Student: The target is a phage protein from Roseospira, possibly a single domain of it: MGWDDVADALAVTCRDHFGRPVTVQTLDPETGAIGAPYEIVAIFDRPAHPVDAGNSVAVSDSRPCLWLRLADCLVEPESGDRITIDGVPWTVAEKVEDGAGNARLYLHEG

The starting design is a 64-residue minibinder: MSKKEIEEFLKMLEPFKEEIKGQYYLEIYIDDDGYLIIAFFLNKDESPDDPVLEIRINLKEYLN

In silico complex, binder last:
Amino acid sequence: MGWDDVADALAVTCRDHFGRPVTVQTLDPETGAIGAPYEIVAIFDRPAHPVDAGNSVAVSDSRPCLWLRLADCLVEPESGDRITIDGVPWTVAEKVEDGAGNARLYLHEG
Amino acid sequence: MSKKEIEEFLKMLEPFKEEIKGQYYLEIYIDDDGYLIIAFFLNKDESPDDPVLEIRINLKEYLN
């Protein structure tokens, strides 16, 4: 078993213990059409909620983000895709892939 | 999730530490902001690297 299999087993273990269900909808950038929703399990990090500073410029230093395995996705998420977590809609602002088949999606609400 | 449940999870990770000699290694710690950090490094001889996988778990969202 190579290191990439071990890293993926670690990712699965972490997903299973800390992940929560989220809904993904792919945006077609040419038409603006929103694809059918589907559910995955991903780790959501919502840093300390900015109190009284919701519209302040510096409030976004610790952006909410979603960590996931790309293999769990029907289509790899991209900027503009919609994520729904516990009924709250988010839009993917940025994707950062790691070297082991995972990605962190930075989100903004809306 | 309680502190006890976090400790049980960390025990599940021990086999990954035992298998990492020679090719990779795992660093697990809790930072000052209360995040559990799980970082997986390739052991490419002598060179300190960025992790190939880094998982950050906000323990404040999981402690009762």

How does it sit?

Tutor: Its first helix and its strands cover a largely hydrophobic target helix. Binder F40 lies against target W3, V6, A7 and L10, while binder F9 meets target T13, C14, H17 and F18. Nearby, binder I55 touches target C14 and W67. All structures and binding effects here are computed rather than measured.

Student: What does M12N+F40R+Y62T do to the binder?

Tutor: Predicted binding is much weaker, with no reliable pose. Binder M12 and Y62 originally touch target H17 and F18, respectively. Shrinking them and putting a charge in F40's hydrophobic site could each contribute.

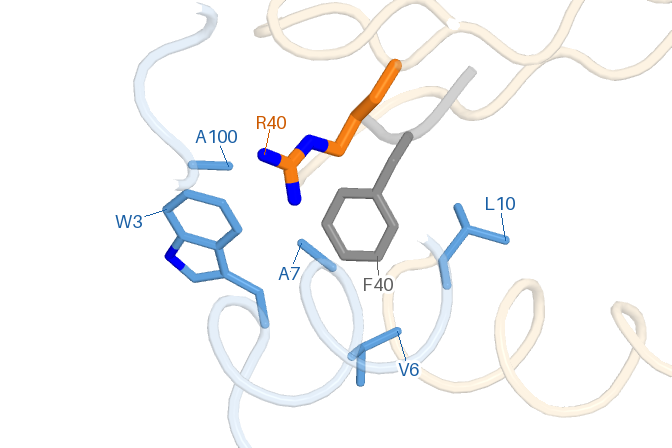
F40R beside target W3, V6, A7 and L10, with the old side chain gray, the new one orange and target residues blue. The close-ups each come from a single predicted structure, whose polar contacts are dashed; a bond that most other predictions lack is treated as absent in the text.

Student: And L36F+F40L+V52I?

Tutor: Modelled binding weakens. The binder shifts: position 36 moves from grazing target F18 to meeting target L10 and C14, position 40 loses its contacts, and position 52 loses its backbone hydrogen bond to target G99.

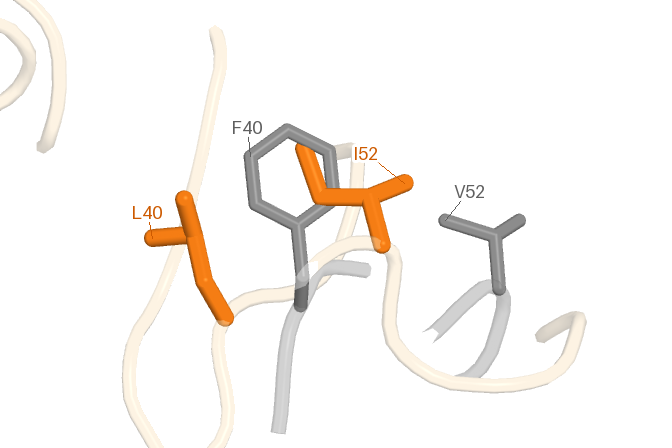
F40L and V52I, with the old binder laid onto the new pose.

Student: What about L13S+Y24F+L26Q+Y62W?

Tutor: This variant is predicted to bind far more weakly and cannot be placed with confidence. Both leucines originally skim target L10, so polar replacements may disturb that edge or the binder's fold, though no swap is isolated.

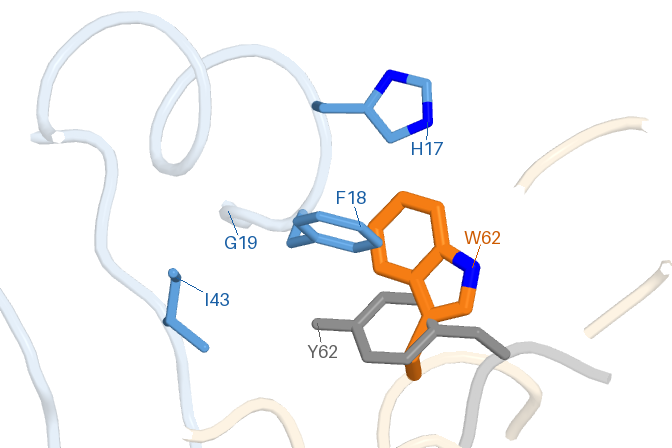
Y62W with target H17, F18, G19 and I43.

Student: And Q23Y alone?

Tutor: Expected binding is weaker. Glutamine brushes target W3, whereas tyrosine finds no lasting partner. Binder R56 gains a salt bridge to target D45, so the contacts don't readily explain the loss.

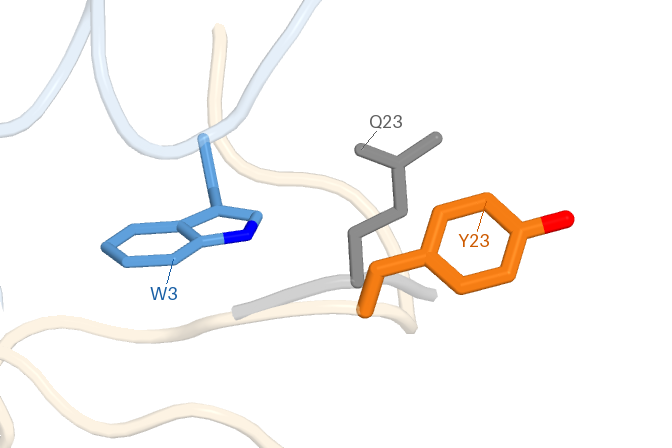
Q23Y beside target W3.

Student: How does F9V+L13D+I38L fare?

Tutor: Predicted binding is far weaker, and the pose is uncertain. Valine probably cannot match F9's reach from target T13 to F18, and aspartate brings charge near target L10, which binder I38 also covers.

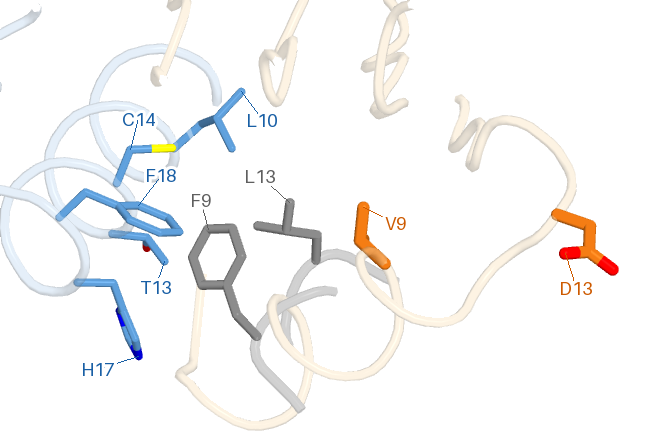
F9V and L13D laid onto the earlier pose, with target L10, T13, C14, H17 and F18.

Student: What about F16M+F40L+L42R+V52D?

Tutor: Predicted binding is stronger, and this becomes the parent sequence, the base for further swaps. Binder L40 keeps phenylalanine's partners, suggesting that the site needs no aromatic ring. Binder M16 keeps target A9 and L10, while binder I20 picks up target V6. Binder R42 stays against target W3, joined by D52, which gives up the backbone bond to target G99. No single swap can take the credit.

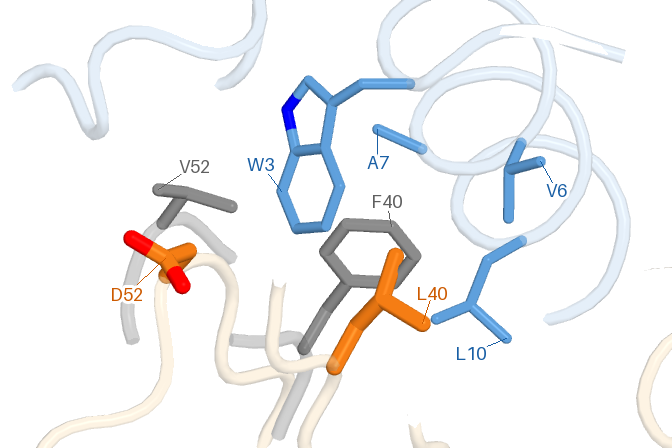
F40L and V52D with target W3, V6, A7 and L10.

Student: What does R42F do?

Tutor: It weakens computed binding. Either side chain touches target W3, but binder M12 loses target T13 and binder L13 loses target L10. The ring may alter how the binder's helix sits.

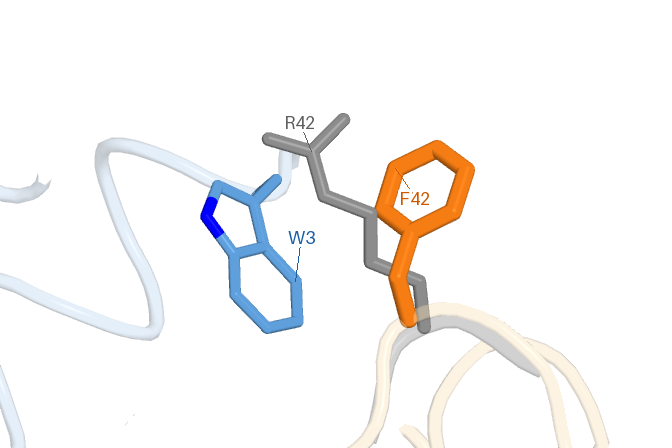
R42F beside target W3.

Student: And E19Q+Y24H+R42K+R56E?

Tutor: Binding is predicted to weaken. Binder E56 turns a like-charge encounter with target R104 into a salt bridge. However, the parent's Y24 covers target G2, W3 and V6 and hydrogen-bonds to that tryptophan's backbone, while histidine keeps only the tryptophan packing. This, with lost helix contacts, may outweigh the bridge.

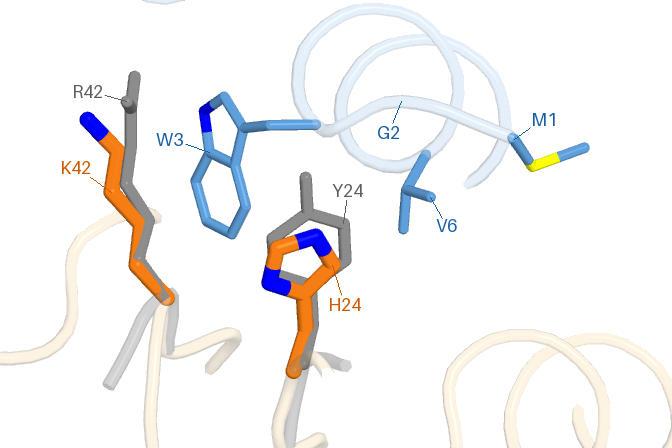
Y24H and R42K with target M1, G2, W3 and V6.

Student: What happens with F9N+M16F+Y35H+E61W?

Tutor: Modelled binding comes out weaker. Binder N9 adds a hydrogen bond to target H17, but H35 loses packing against target D45, and binder W61 lacks glutamate's bond to the backbone of target R46. The gains apparently don't cover the losses.

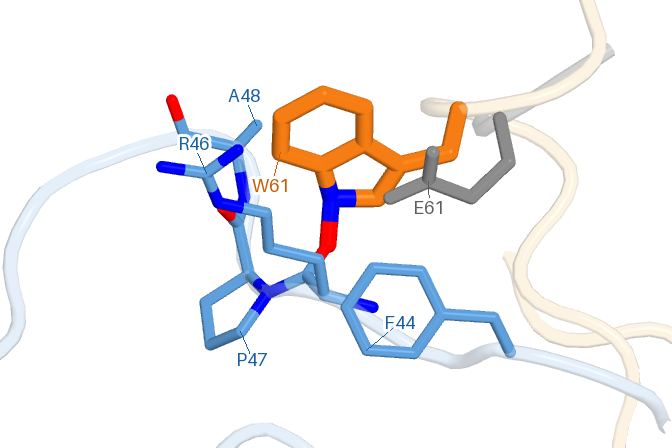
E61W with target F44, R46, P47 and A48.

Student: And F9N+L13R+Y35E?

Tutor: Much weaker binding is predicted, with no dependable pose. Arginine replaces a leucine lying on target L10 and T13, and glutamate replaces the tyrosine bonded to target D45. Buried charge, repulsion between acids and loss of binder F9's ring are all plausible causes.

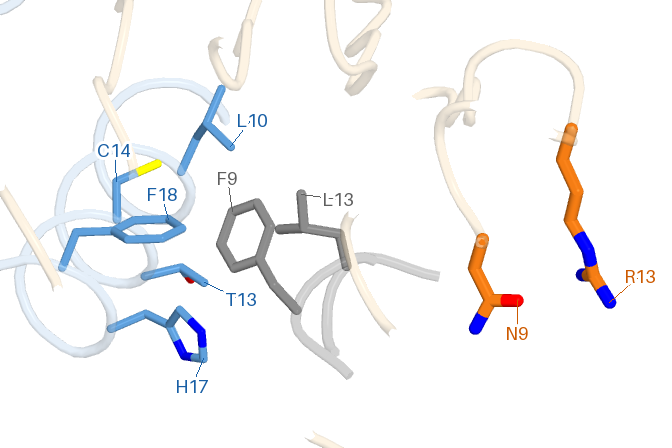
F9N and L13R laid onto the earlier pose, with target L10, T13, C14, H17 and F18.

Student: How about F9L+M12L+R42P?

Tutor: Expected binding weakens sharply. Binder L9 keeps target F18 but loses H17, binder L12 only skims its former partners, and P42 leaves target W3. Coverage thins at both ends of the target helix, and proline may also distort the binder's loop.

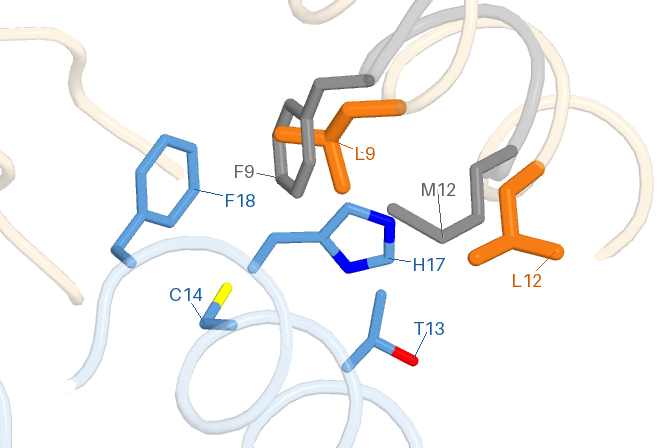
F9L and M12L with target T13, C14, H17 and F18.

Student: What about L26I+I38M+R42Q+E61G?

Tutor: The prediction is weaker binding. Binder M38 adds target C14, but binder I26 draws back from target L10, and glycine gives up the contacts with target R46. The extra reach seems not to compensate.

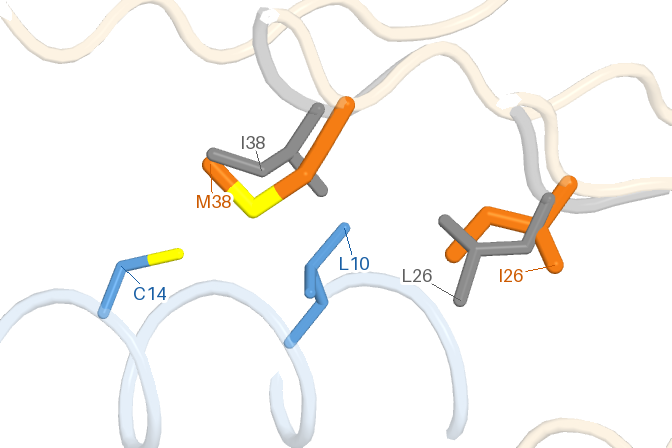
I38M and L26I with target L10 and C14.

Student: And D52G+I55Y+I57V?

Tutor: Computed binding is weaker. Binder Y55 adds target A11 and a hydrogen bond to target N102, but G52 scarcely reaches target W3 and binder V57 loses target I43. Either the trimming or tyrosine's bulk could be responsible.

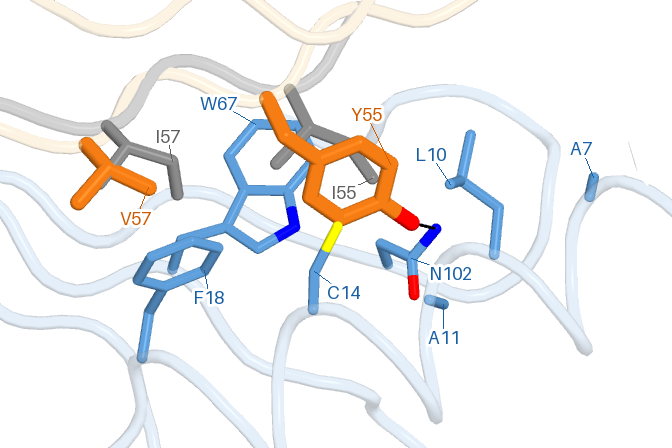
I55Y and I57V with target L10, A11, C14, F18, W67 and N102.

Student: What does F9Y do?

Tutor: It weakens predicted binding. The ring still meets target H17 and F18, but binder L13 loses target L10. Perhaps the added hydroxyl fits poorly and nudges the helix.

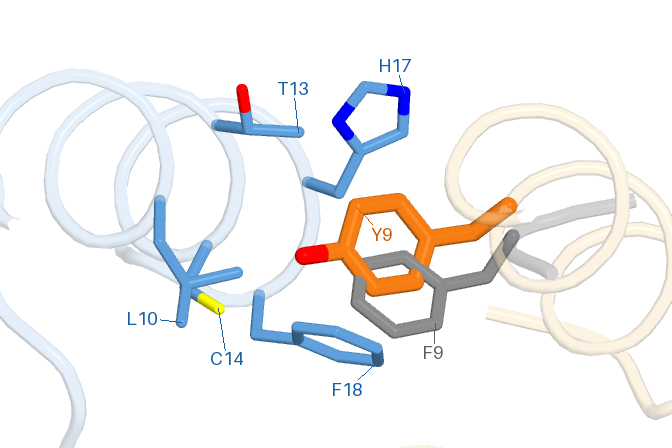
F9Y with target L10, T13, C14, H17 and F18.

Student: How does L36F+L40V+F41M+L53W fare?

Tutor: Modelled binding is far weaker. Position 36 leaves target F18 for A7, L10, A11 and C14, while binder positions 40, 41 and 53 disengage. Both variants containing L36F change pose, which implicates that larger ring without proving it responsible.

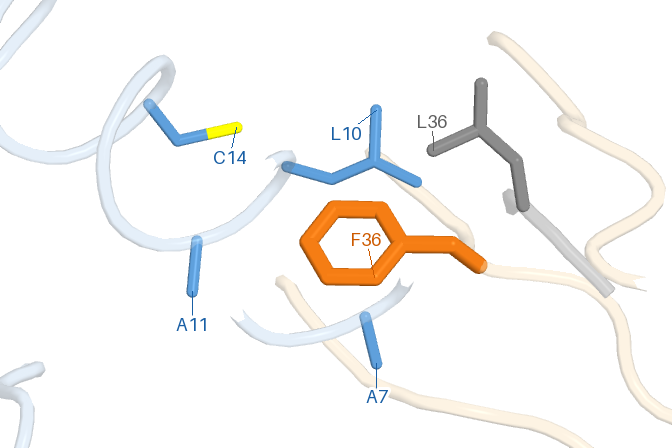
L36F with target A7, L10, A11 and C14, the old binder laid onto the new pose.

Student: And I55V?

Tutor: Predicted binding strengthens, making this the parent sequence. Valine keeps target C14 and W67 while releasing L10. Binder E54 gains a backbone hydrogen bond to target W67 and a salt bridge to target R104, so the smaller side chain may let the strand settle closer.

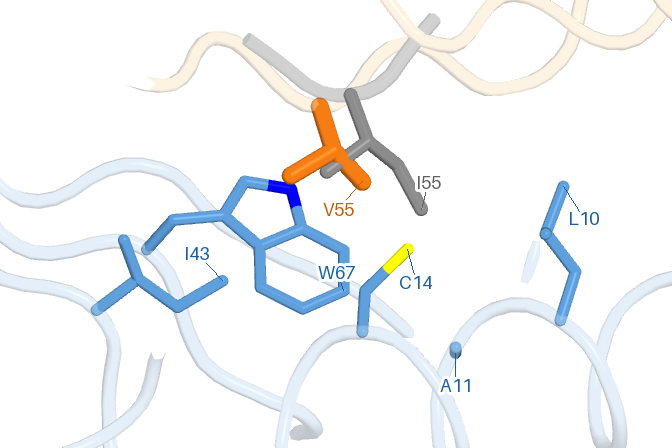
I55V with target L10, A11, C14, I43 and W67.

Student: What about Y24L+R42K+V55K?

Tutor: Binding is expected to be much weaker. Binder K55 forms a salt bridge with target D98, but lies among target L10, A11, C14 and W67, where burying charge is probably costly. Binder L24 also loses target G2 and the backbone bond to target W3.

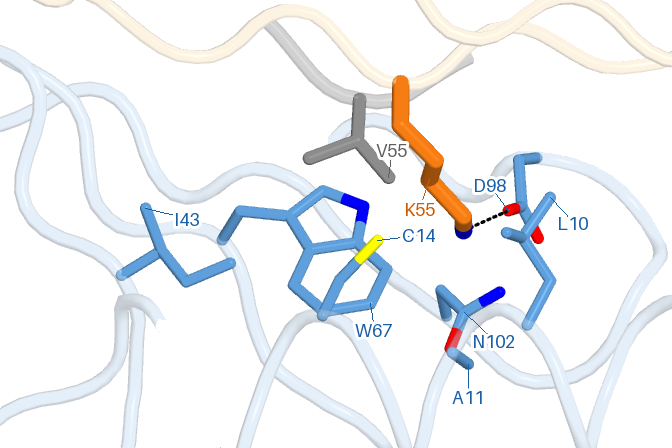
V55K with target L10, A11, C14, W67 and D98.

Student: And Y24F+E61Q+Y62E?

Tutor: Computed binding is stronger, and these swaps are kept. Binder F24 covers target G2, W3 and V6 without tyrosine's hydrogen bond. Position 61, which only grazes target R46 in the parent sequence, now bonds to the backbone of target F44 and R46. That may offset binder E62 losing the backbone bond to target F18, though the effects aren't separated.

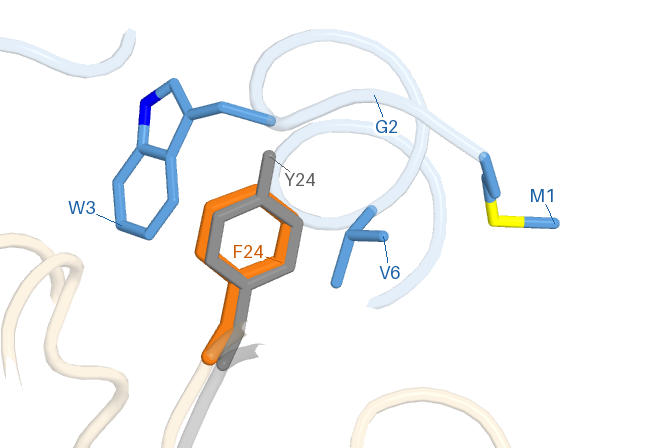
Y24F with target M1, G2, W3 and V6.

Student: Which design is best overall?

Tutor: That one, with far stronger predicted binding than the start. It carries F16M+Y24F+F40L+L42R+V52D+I55V+E61Q+Y62E: MSKKEIEEFLKMLEPMKEEIKGQFYLEIYIDDDGYLIIALFRNKDESPDDPDLEVRINLKQELN

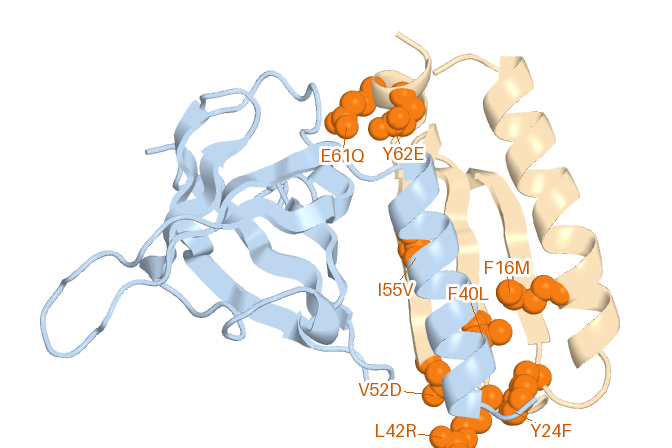
The final complex, with the target pale blue, the binder pale orange and side chains that differ from the start as orange spheres.

Student: So what does this target want from a binder?

Tutor: The predictions favor hydrophobic cover along its helix. That means binder F24 and L40 around target W3 and V6, binder L13, M16 and I38 over target L10, and binder F9 against target H17 and F18. Single swaps favor phenylalanine over tyrosine at binder position 9, arginine over phenylalanine at 42, and valine over isoleucine at 55.

At the rim, they favor polar partners: binder Y35 and N58 for target D45, binder E54 for target R104, and binder Q61 for the backbone of target F44 and R46.

Less certainly, since those swaps come in groups, they argue against charge at binder positions 13, 40 and 55, a bulky ring at 36 and proline at 42. They also discourage trading hydrophobic cover for an extra salt bridge.